Researcher: The target is Immunity protein 35 from Streptosporangiaceae, possibly a single domain of it: MIREQETSRLASMAAVAVAEQLQRELALHGITADVNNGYGLAVVSVWHGLVVWTNDDRFWWWAGWNDQRDRPVYAWQPTTDPKRAARRIAARYGDLLASAPKRR

The starting antibody Fv, numbered sequentially along each chain, is: VH: QVQLEQSGAEVKKPGSSVKVSCKASGPTSNNFYFSWVRQAPGQGLEWMGRIVLFKGTANYAQKFQGRVTFTADKSTATSYMELRSLKSEDTAVYYCARRDLTTPILALDVWGLGTTVTVSS VL: DIVMTQSPLSLPVIPGEPASISCRSSQSLEFIHGFSSLDWYLQKPGQSPQLLIYLASYRYSGVPDRFSGSGSGTDFTLTISRVEAEDVGVYYCLQNSFTSPSTFGGGTKLEIK

Predicted starting complex, target first:
Amino acid sequence: MIREQETSRLASMAAVAVAEQLQRELALHGITADVNNGYGLAVVSVWHGLVVWTNDDRFWWWAGWNDQRDRPVYAWQPTTDPKRAARRIAARYGDLLASAPKRR
Amino acid sequence: QVQLEQSGAEVKKPGSSVKVSCKASGPTSNNFYFSWVRQAPGQGLEWMGRIVLFKGTANYAQKFQGRVTFTADKSTATSYMELRSLKSEDTAVYYCARRDLTTPILALDVWGLGTTVTVSS
Amino acid sequence: DIVMTQSPLSLPVIPGEPASISCRSSQSLEFIHGFSSLDWYLQKPGQSPQLLIYLASYRYSGVPDRFSGSGSGTDFTLTISRVEAEDVGVYYCLQNSFTSPSTFGGGTKLEIK
């Protein structure tokens, strides 16, 4: 019988494992990302404006703003397909870099 | 750490208006909502609405539609809540809270200390 | 708008014993397929509310692991496995949807017997 504290730790380890799978897939796209625990979830930090979260079931990230409906847009991908997640996240990263203002 | 600093207590007469400020300080982006929540003496929390800092778009609870206006100033990271046509029932503590759009929390993770507004003759 | 029904209204507890608080919504709170936009807050006497649980089941930073959230769809539960004296206060659920006005539950006052 696993105590509540042990169950929480095992869930966090599982989330980190899938986050590390995503990190490896992003590396194949030339993207270096960091993996951390955060807020009871695992976090894949691609860029200060692009952070991906996972609970070992879903990856999700803030994908922008819907001007017509005046609300945020969130994207998600099952953790069973980290390759597709990496492609989608890499595309989002490319869009953000292309639209980011240059700093001097 | 991010902090929310609210303006001081107010005493108002019925029929007047009040404007409460809430300033976000510390390491943060503009990608969050200010949420406004009030609590009358001995009562529960009542959500009034929210305003996103980077765009200034506000949403109001139906009860307050037409009586409340939120504004936000990106340059100072400050939101203002103006409640008009005050009644004694508007006596409450008015809280602001942050809902960060970029974190998985998506909840009211930072709260101001509250602003007491007293409406009496 | 979404109605939140919270029970019980009052919850007297002996320290060291478990406590359970229920929150029910009039509509599904699903957010990003598989997540629920349901938060739990504690307001200790004389203080601002503080976040305990987000997305129905995730503990906020610094929240003791004796607090847990569960449920999905329309039925949610906050559980305290062993109540401590510092846990006294009023607990609120909040549905925090982006598509509609947010709604607090009516609150549950937890107090020591």
């Amino acid at each position: 019988m696993i105590r509540e504290q042990e169950t929480s730790r095992l869930a966090s380890m599982a989330a980190v494992a899938v986050a590390e799978q995503l990190q490896r897939e992003l590396a194949l796209h030339g993207i270096t990302a960091d993996v951390n625990n955060g807020y009871g979830l695992a976090v894949v930090s691609v860029w200060h404006g692009l952070v991906v979260w996972t609970n070992d079931d879903r990856f999700w990230w803030w994908a922008g703003w819907n001007d017509q409906r005046d609300r945020p847009v969130y994207a998600w991908q099952p953790t069973t397909d980290p390759k597709r997640a990496a492609r989608r996240i890499a595309a989002r990263y490319g869009d953000l870099l292309a639209s980011a203002p240059k700093r001097r | 750490q991010v902090q929310l600093e609210q303006s001081g207590a107010e005493v108002k007469k019925p029929g007047s208006s009040v404007k409460v400020s809430c300033k976000a300080s510390g390491p943060t982006s503009n990608n969050f909502y200010f949420s406004w929540v009030r609590q009358a003496p001995g009562q529960g929390l009542e959500w009034m609405g929210r305003i996103v800092l980077f765009k200034g778009t506000a949403n109001y609870a139906q009860k307050f539609q037409g009586r409340v206006t939120f504004t936000a100033d990106k340059s100072t990271a400050t939101s203002y809540m103006e409640l008009r046509s005050l009644k004694s029932e508007d006596t409450a503590v008015y809280y602001c809270a942050r809902r960060d759009l970029t974190t998985p929390i998506l909840a009211l993770d930072v709260w101001g200390l509250g602003t007491t507004v007293t409406v009496s003759s | 708008d979404i109605v939140m029904t919270q029970s019980p209204l009052s919850l007297p507890v002996i320290p060291g014993e478990p406590a359970s608080i229920s929150c029910r919504s009039s509509q599904s709170l699903e957010f990003i397929h598989g997540f629920s936009s349901l938060d739990w807050y504690l307001q200790k006497p004389g203080q601002s509310p503080q976040l305990l649980i987000y997305l129905a089941s995730y503990r906020y930073s610094g929240v003791p692991d004796r607090f847990s959230g569960s449920g999905s769809g329309t039925d949610f539960t906050l559980t305290i496995s062993r109540v401590e004296a510092e846990d006294v206060g009023v607990y609120y659920c909040l549905q925090n949807s982006f598509t509609s006005p947010s709604t607090f539950g009516g609150g549950t006052k937890l107090e020591i017997k």

Modeller: All structures and binding outcomes here are computed, and none has been checked by experiment.

Researcher: Take heavy-chain leucine 101 to glutamine and threonine 102 to serine, in CDR-H3. Both old residues touch target Trp62, and Leu101 also meets Pro72 and hydrogen-bonds through the backbone to Tyr74. Is this mutant worth pursuing?

Modeller: No, it is predicted to bind far worse, with no reliable placement on the target. Together the replacements probably remove nonpolar surface that this greasy patch needs.

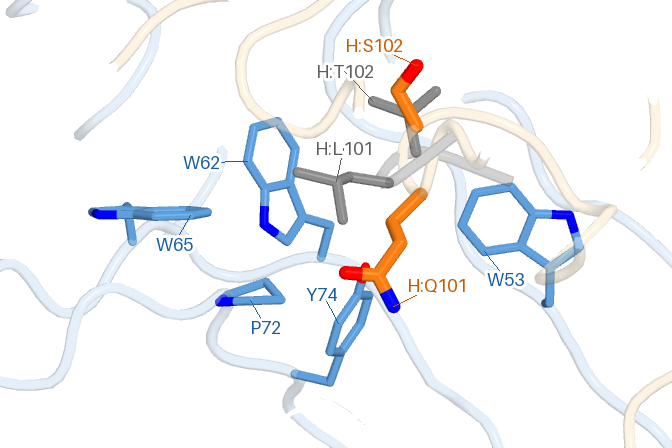
Heavy-chain leucine 101 to glutamine and threonine 102 to serine, overlaid on the earlier pose near target Trp62 and Pro72, with old side chains gray, new ones orange and the target blue. The close-ups each come from a single predicted structure, whose polar contacts are dashed; the discussion ignores those that don't recur across predictions.

Researcher: Next come heavy-chain serine 29 to asparagine, asparagine 31 to tyrosine and leucine 101 to isoleucine, with light-chain threonine 99 to aspartate. Ser29 has no steady partner, Asn31 and Leu101 touch target Trp62, and Thr99 touches Arg71. Is this a worse binder than the parent sequence?

Modeller: No, it is predicted to bind better, and becomes the parent sequence. Heavy-chain Asn29 hydrogen-bonds to the target's His48 backbone, Tyr31 lies against Trp62, and Ile101 adds Trp65. Light-chain Asp99 forms salt bridges with target Arg69 and Arg71. Charge pairing and fuller packing may both contribute.

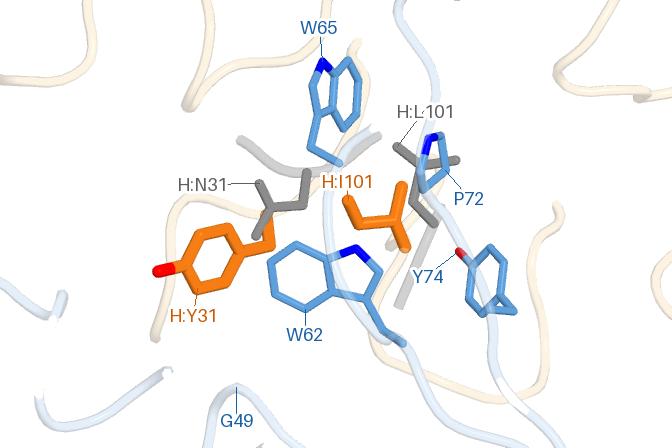
Heavy-chain leucine 101 to isoleucine and asparagine 31 to tyrosine, near target Trp62 and Trp65.

Researcher: Rate heavy-chain asparagine 30 to isoleucine with isoleucine 101 to phenylalanine for affinity. Asn30 lacks a steady contact, while Ile101 sits against target Trp62, Trp65 and Pro72.

Modeller: Positive, the predictions say, so both carry forward. Heavy-chain Ile30 reaches target Pro101, and Tyr33 gains a hydrogen bond to the Asp70 backbone. Heavy-chain Phe101 keeps the same partners, and its ring plausibly suits the tryptophans.

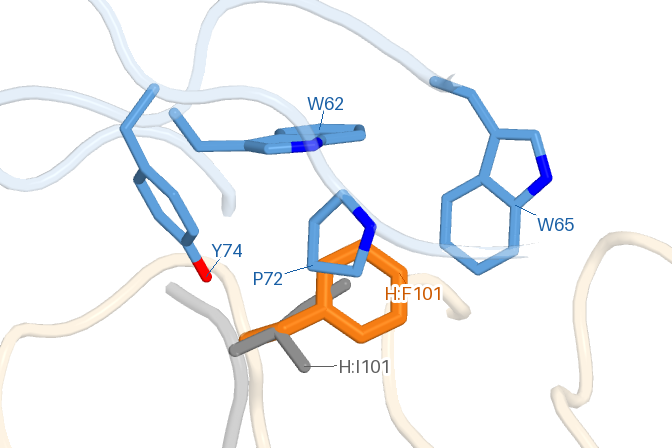
Heavy-chain isoleucine 101 to phenylalanine, near target Trp62, Trp65 and Pro72.

Researcher: In which direction do heavy-chain isoleucine 30 to valine and tyrosine 33 to histidine push binding? These CDR-H1 residues contact target Pro101 and Trp65 respectively, and Tyr33 also bonds to Asp70.

Modeller: Downward, in the model. Neither new residue keeps a steady contact, perhaps because both are shorter.

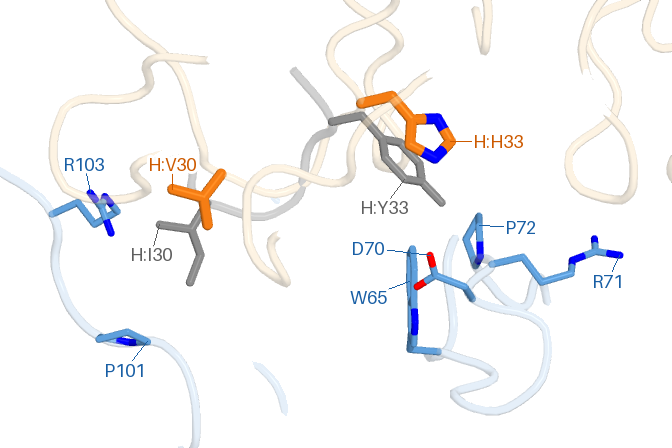
Heavy-chain tyrosine 33 to histidine and isoleucine 30 to valine, near target Trp65, Asp70 and Pro101.

Researcher: Heavy-chain Asn59 in CDR-H2 only grazes target Asp70. I'm curious whether asparagine 59 to histidine holds the target more firmly.

Modeller: No, about as firmly by prediction, so the parent sequence stays. Heavy-chain His59 rests on target Asp70 and Lys55 gains a salt bridge to it, but Tyr33 loses its Trp65 and Asp70 contacts. These shifts may cancel.

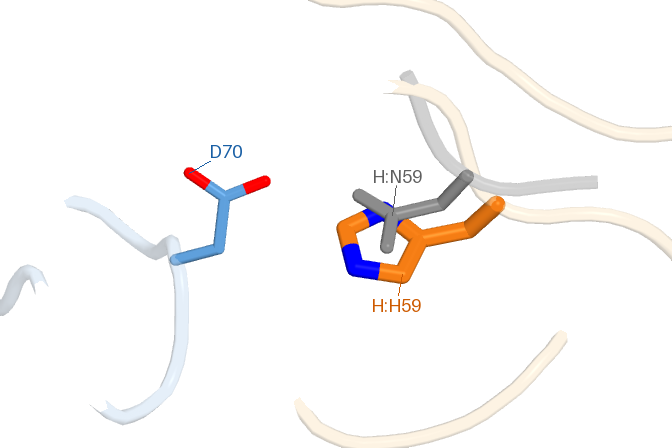
Heavy-chain asparagine 59 to histidine, beside target Asp70.

Researcher: Light-chain Ile32 in CDR-L1 touches target Trp60. Is isoleucine 32 to leucine worth pursuing?

Modeller: Yes, predicted binding improves, and this becomes the parent sequence. Light-chain Leu32 touches both target Trp60 and Tyr74. The size is unchanged, so branching farther from the backbone probably fits these rings better.

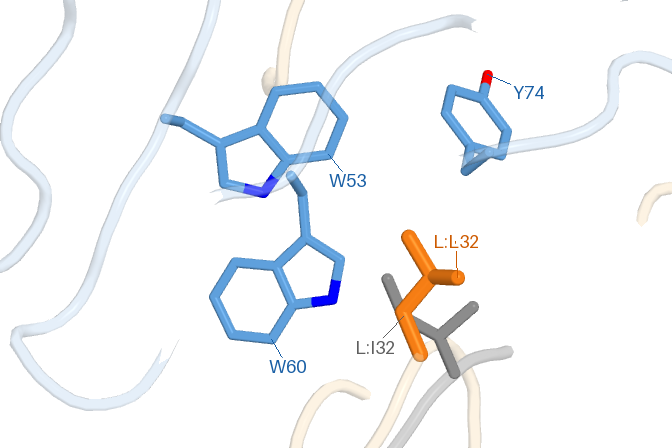
Light-chain isoleucine 32 to leucine, near target Trp60 and Tyr74.

Researcher: Heavy-chain Tyr33 now contacts target Trp65, Pro72 and Asp70, and heavy-chain Pro104 contacts Trp53. Is binding worse after tyrosine 33 to leucine and proline 104 to leucine?

Modeller: Yes, it is predicted to be worse. Heavy-chain Leu104 adds target Trp60, but Leu33 has no lasting partner. Losing the ring, or the proline's stiffening of CDR-H3, could be responsible.

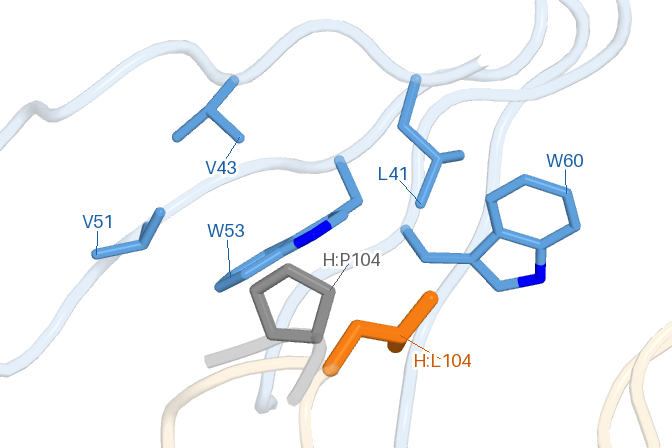
Heavy-chain proline 104 to leucine, near target Trp53 and Trp60.

Researcher: Rate heavy-chain tyrosine 33 to phenylalanine alone, starting from those same contacts.

Modeller: Null, most likely, as computed, so tyrosine stays. Heavy-chain Phe33 keeps target Trp65 and Pro72 without the Asp70 hydrogen bond, suggesting that the ring matters more than the hydroxyl.

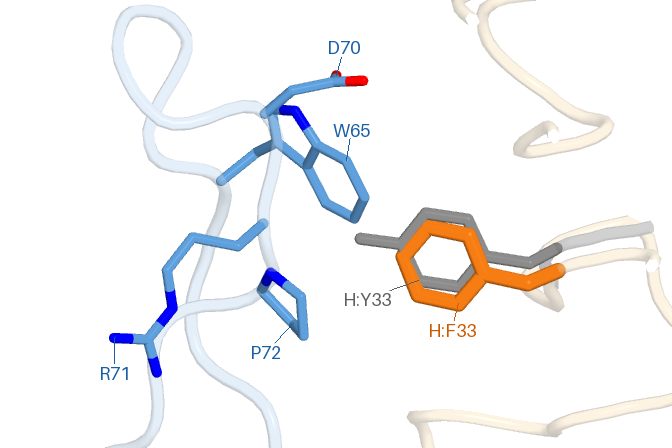
Heavy-chain tyrosine 33 to phenylalanine, near target Trp65, Asp70 and Pro72.

Researcher: Where do heavy-chain tyrosine 31 to phenylalanine and light-chain histidine 33 to glutamate push binding? The tyrosine touches target Trp47 and Trp62, and the histidine touches Arg58.

Modeller: Nowhere; predicted binding stays about level, and neither is kept. Heavy-chain Phe31 adds target Leu96, and light-chain Glu33 forms a salt bridge with Arg58. The contacts don't explain why this brings no gain.

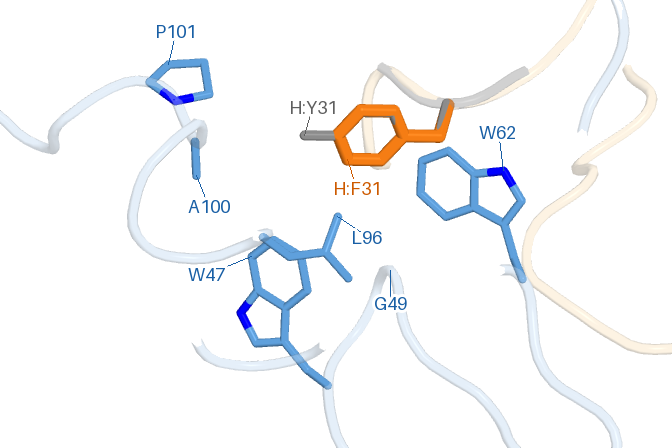
Heavy-chain tyrosine 31 to phenylalanine, near target Trp47, Trp62 and Leu96.

Researcher: Consider heavy-chain phenylalanine 54 to leucine and threonine 103 to isoleucine, with light-chain tyrosine 54 to aspartate and aspartate 99 to asparagine. Phe54 touches target Trp65, Thr103 brushes Val51 and Trp53, Tyr54 brushes Gly38 and Leu41, and Asp99 pairs with Arg69 and Arg71. Is the target held more firmly?

Modeller: No, far less firmly in the prediction, which finds no dependable pose. Losing two rings and the charge facing the arginines could all hurt, but their effects can't be separated.

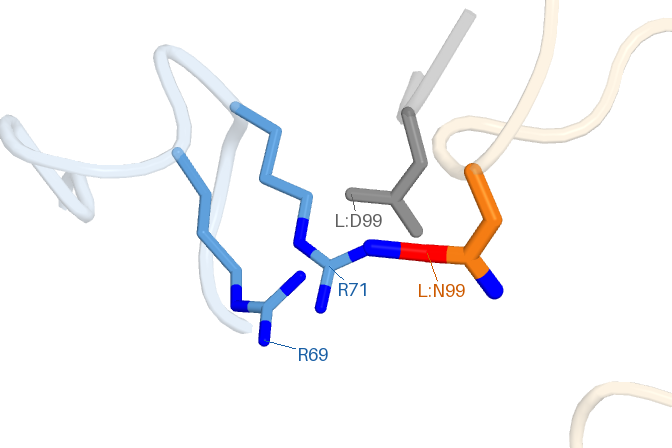
Light-chain aspartate 99 to asparagine, with target Arg69 and Arg71.

Researcher: Is heavy-chain asparagine 59 to serine with threonine 103 to glutamine worth pursuing? The old residues only skim the target, Asn59 at Asp70 and Thr103 at Val51 and Trp53.

Modeller: Not for binding, which is predicted to be about unchanged. Heavy-chain Ser59 has no steady partner, and Gln103 meets target Val51. Both positions seem peripheral.

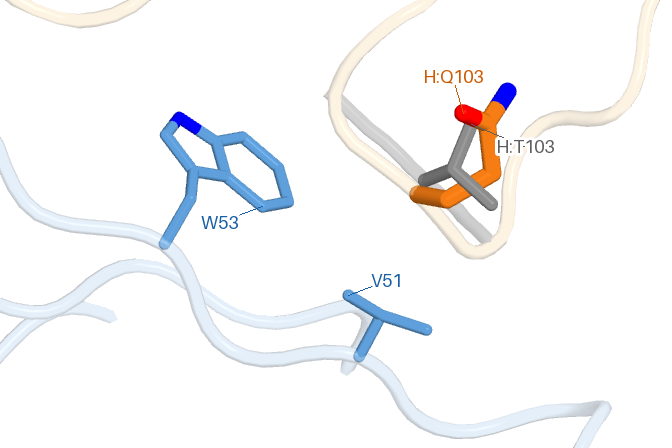
Heavy-chain threonine 103 to glutamine, near target Val51 and Trp53.

Researcher: Now take heavy-chain phenylalanine 101 to tyrosine, with light-chain tyrosine 58 to aspartate, arginine 59 to histidine and phenylalanine 98 to tryptophan. Phe101 contacts target Trp62, Trp65 and Pro72; Tyr58, Gly40 and Leu41; Arg59, Tyr39; and Phe98, Arg71, Pro72 and Tyr74. Is this mutant worse?

Modeller: Yes, its modelled binding is worse. Heavy-chain Tyr101 and light-chain His59 keep their partners, but light-chain Asp58 loses target Gly40 and Trp98 loses Tyr74. Heavy-chain Tyr33 also disengages, so the cost may be spread across several sites.

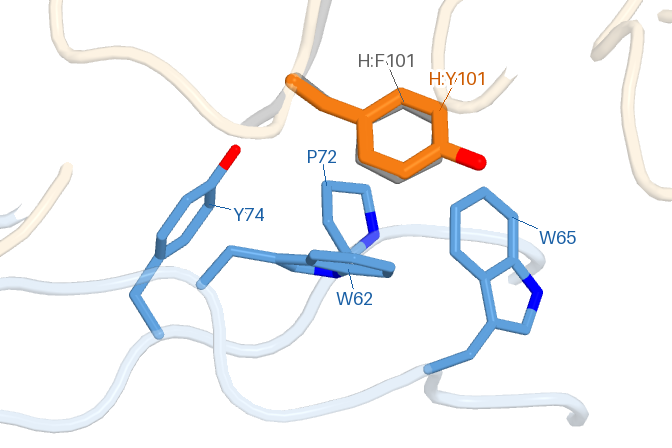
Heavy-chain phenylalanine 101 to tyrosine, near target Trp62, Trp65 and Pro72.

Researcher: Rate light-chain histidine 33 to lysine with phenylalanine 98 to isoleucine. His33 lies against target Arg58, and Phe98 in CDR-L3 spans Arg71 to Tyr74.

Modeller: Strongly negative for predicted affinity. Light-chain Lys33 hardly reaches target Arg58, plausibly repelled by its like charge. Light-chain Ile98 keeps only Arg71, apparently too small to cover Pro72 and Tyr74.

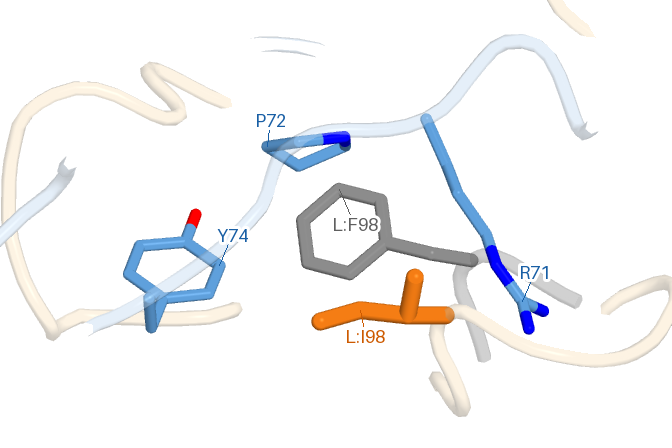
Light-chain phenylalanine 98 to isoleucine, near target Arg71, Pro72 and Tyr74.

Researcher: Which way does binding move with heavy-chain isoleucine 30 to asparagine, tyrosine 31 to asparagine and phenylalanine 101 to valine, plus light-chain aspartate 99 to valine? Between them, the old residues cover target Pro101, Trp47, Trp62, Trp65, Pro72, Arg69 and Arg71.

Modeller: Downward, as predicted for this mutant. Heavy-chain Asn30 loses target Pro101, Asn31 loses Trp47 and Val101 loses Trp65, while light-chain Val99 cannot form salt bridges. Thinner packing and lost charge probably share the cost.

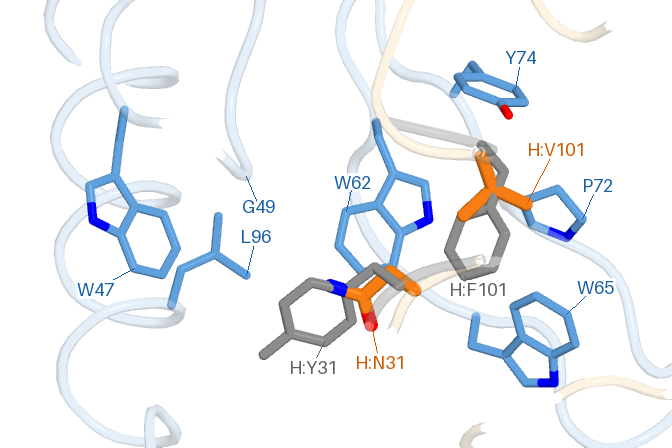
Heavy-chain phenylalanine 101 to valine and tyrosine 31 to asparagine, near target Trp47, Trp62 and Trp65.

Researcher: Light-chain Leu32 contacts target Trp60 and Tyr74. Does leucine 32 to phenylalanine hold the target more firmly?

Modeller: No, less firmly in the model. Light-chain Phe32 trades target Tyr74 for Trp76, and nearby light-chain Phe35 loses Leu41. The ring may be too bulky here.

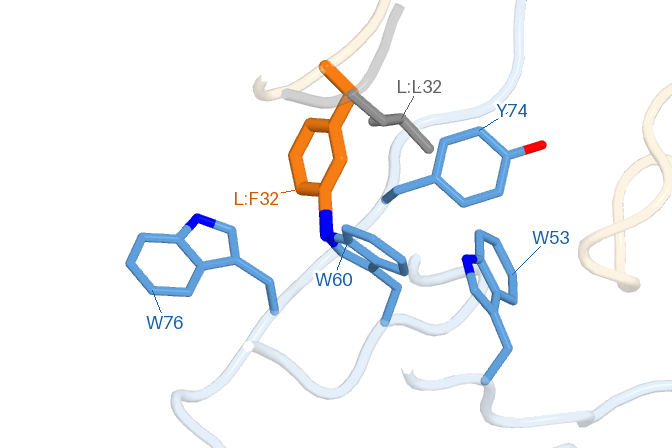
Light-chain leucine 32 to phenylalanine, near target Trp60, Tyr74 and Trp76.

Researcher: Is that replacement worth pursuing alongside light-chain arginine 59 to methionine, and heavy-chain tyrosine 33 to asparagine and valine 52 to threonine? Arg59 touches target Tyr39, while Tyr33 and Val52 both touch Trp65.

Modeller: No, predicted binding is far worse. Light-chain Met59 and heavy-chain Thr52 keep their partners, but heavy-chain Asn33 has none. Light-chain Phe32 reaches target Trp60, Tyr74 and Trp76, yet Phe98 loses Tyr74. Crowding there may compound the missing heavy-chain ring.

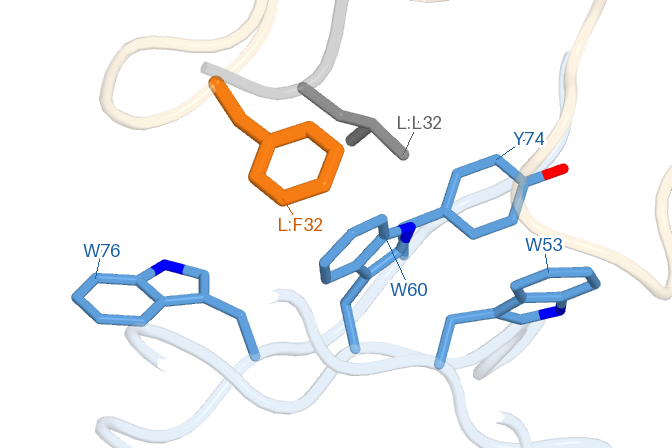
Light-chain leucine 32 to phenylalanine in this mutant, with target Trp60, Tyr74 and Trp76.

Researcher: Is binding worse after heavy-chain tyrosine 33 to histidine and proline 104 to phenylalanine? Tyr33 contacts target Trp65, Pro72 and Asp70, and Pro104 contacts Trp53.

Modeller: Yes, the prediction is worse. Heavy-chain Phe104 adds target Leu41, but His33 scarcely meets Trp65. Histidine again seems a poor substitute, though losing proline may also matter.

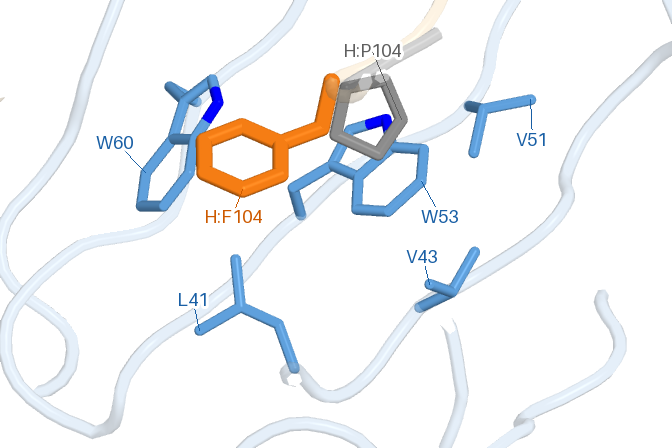
Heavy-chain proline 104 to phenylalanine, near target Leu41 and Trp53.

Researcher: Which design is best overall, and what does this target want?

Modeller: The best carries heavy-chain Asn29, Ile30, Tyr31 and Phe101 with light-chain Leu32 and Asp99. Its modelled interface is confident, and it is predicted to bind far better than the start: VH: QVQLEQSGAEVKKPGSSVKVSCKASGPTNIYFYFSWVRQAPGQGLEWMGRIVLFKGTANYAQKFQGRVTFTADKSTATSYMELRSLKSEDTAVYYCARRDFTTPILALDVWGLGTTVTVSS VL: DIVMTQSPLSLPVIPGEPASISCRSSQSLEFLHGFSSLDWYLQKPGQSPQLLIYLASYRYSGVPDRFSGSGSGTDFTLTISRVEAEDVGVYYCLQNSFDSPSTFGGGTKLEIK

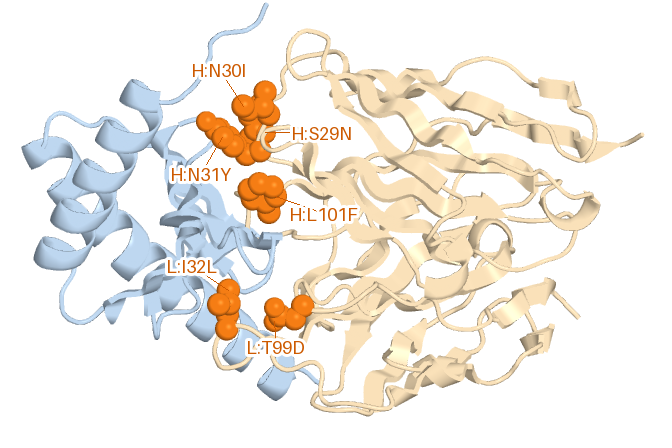
The final complex, with the target pale blue, the binder pale orange and changed side chains as orange spheres.

Modeller: The predictions favor hydrophobic cover for the target's aromatic face. That means heavy-chain Phe101 against Trp62, Trp65 and Pro72, tyrosine or phenylalanine at heavy-chain 31 and 33, and heavy-chain Ile30 against Pro101. They favor light-chain Leu32 against target Trp60 and Tyr74, Phe98 across Pro72 and Tyr74, and an acid at light-chain 99 facing Arg69 and Arg71. Heavy-chain 59 and 103 appear tolerant.

They disfavor phenylalanine at light-chain 32. On evidence from combined replacements, they also disfavor small or polar residues at heavy-chain 101, histidine, leucine or asparagine at heavy-chain 33, bulky substitutes for heavy-chain Pro104, and a positive charge facing target Arg58.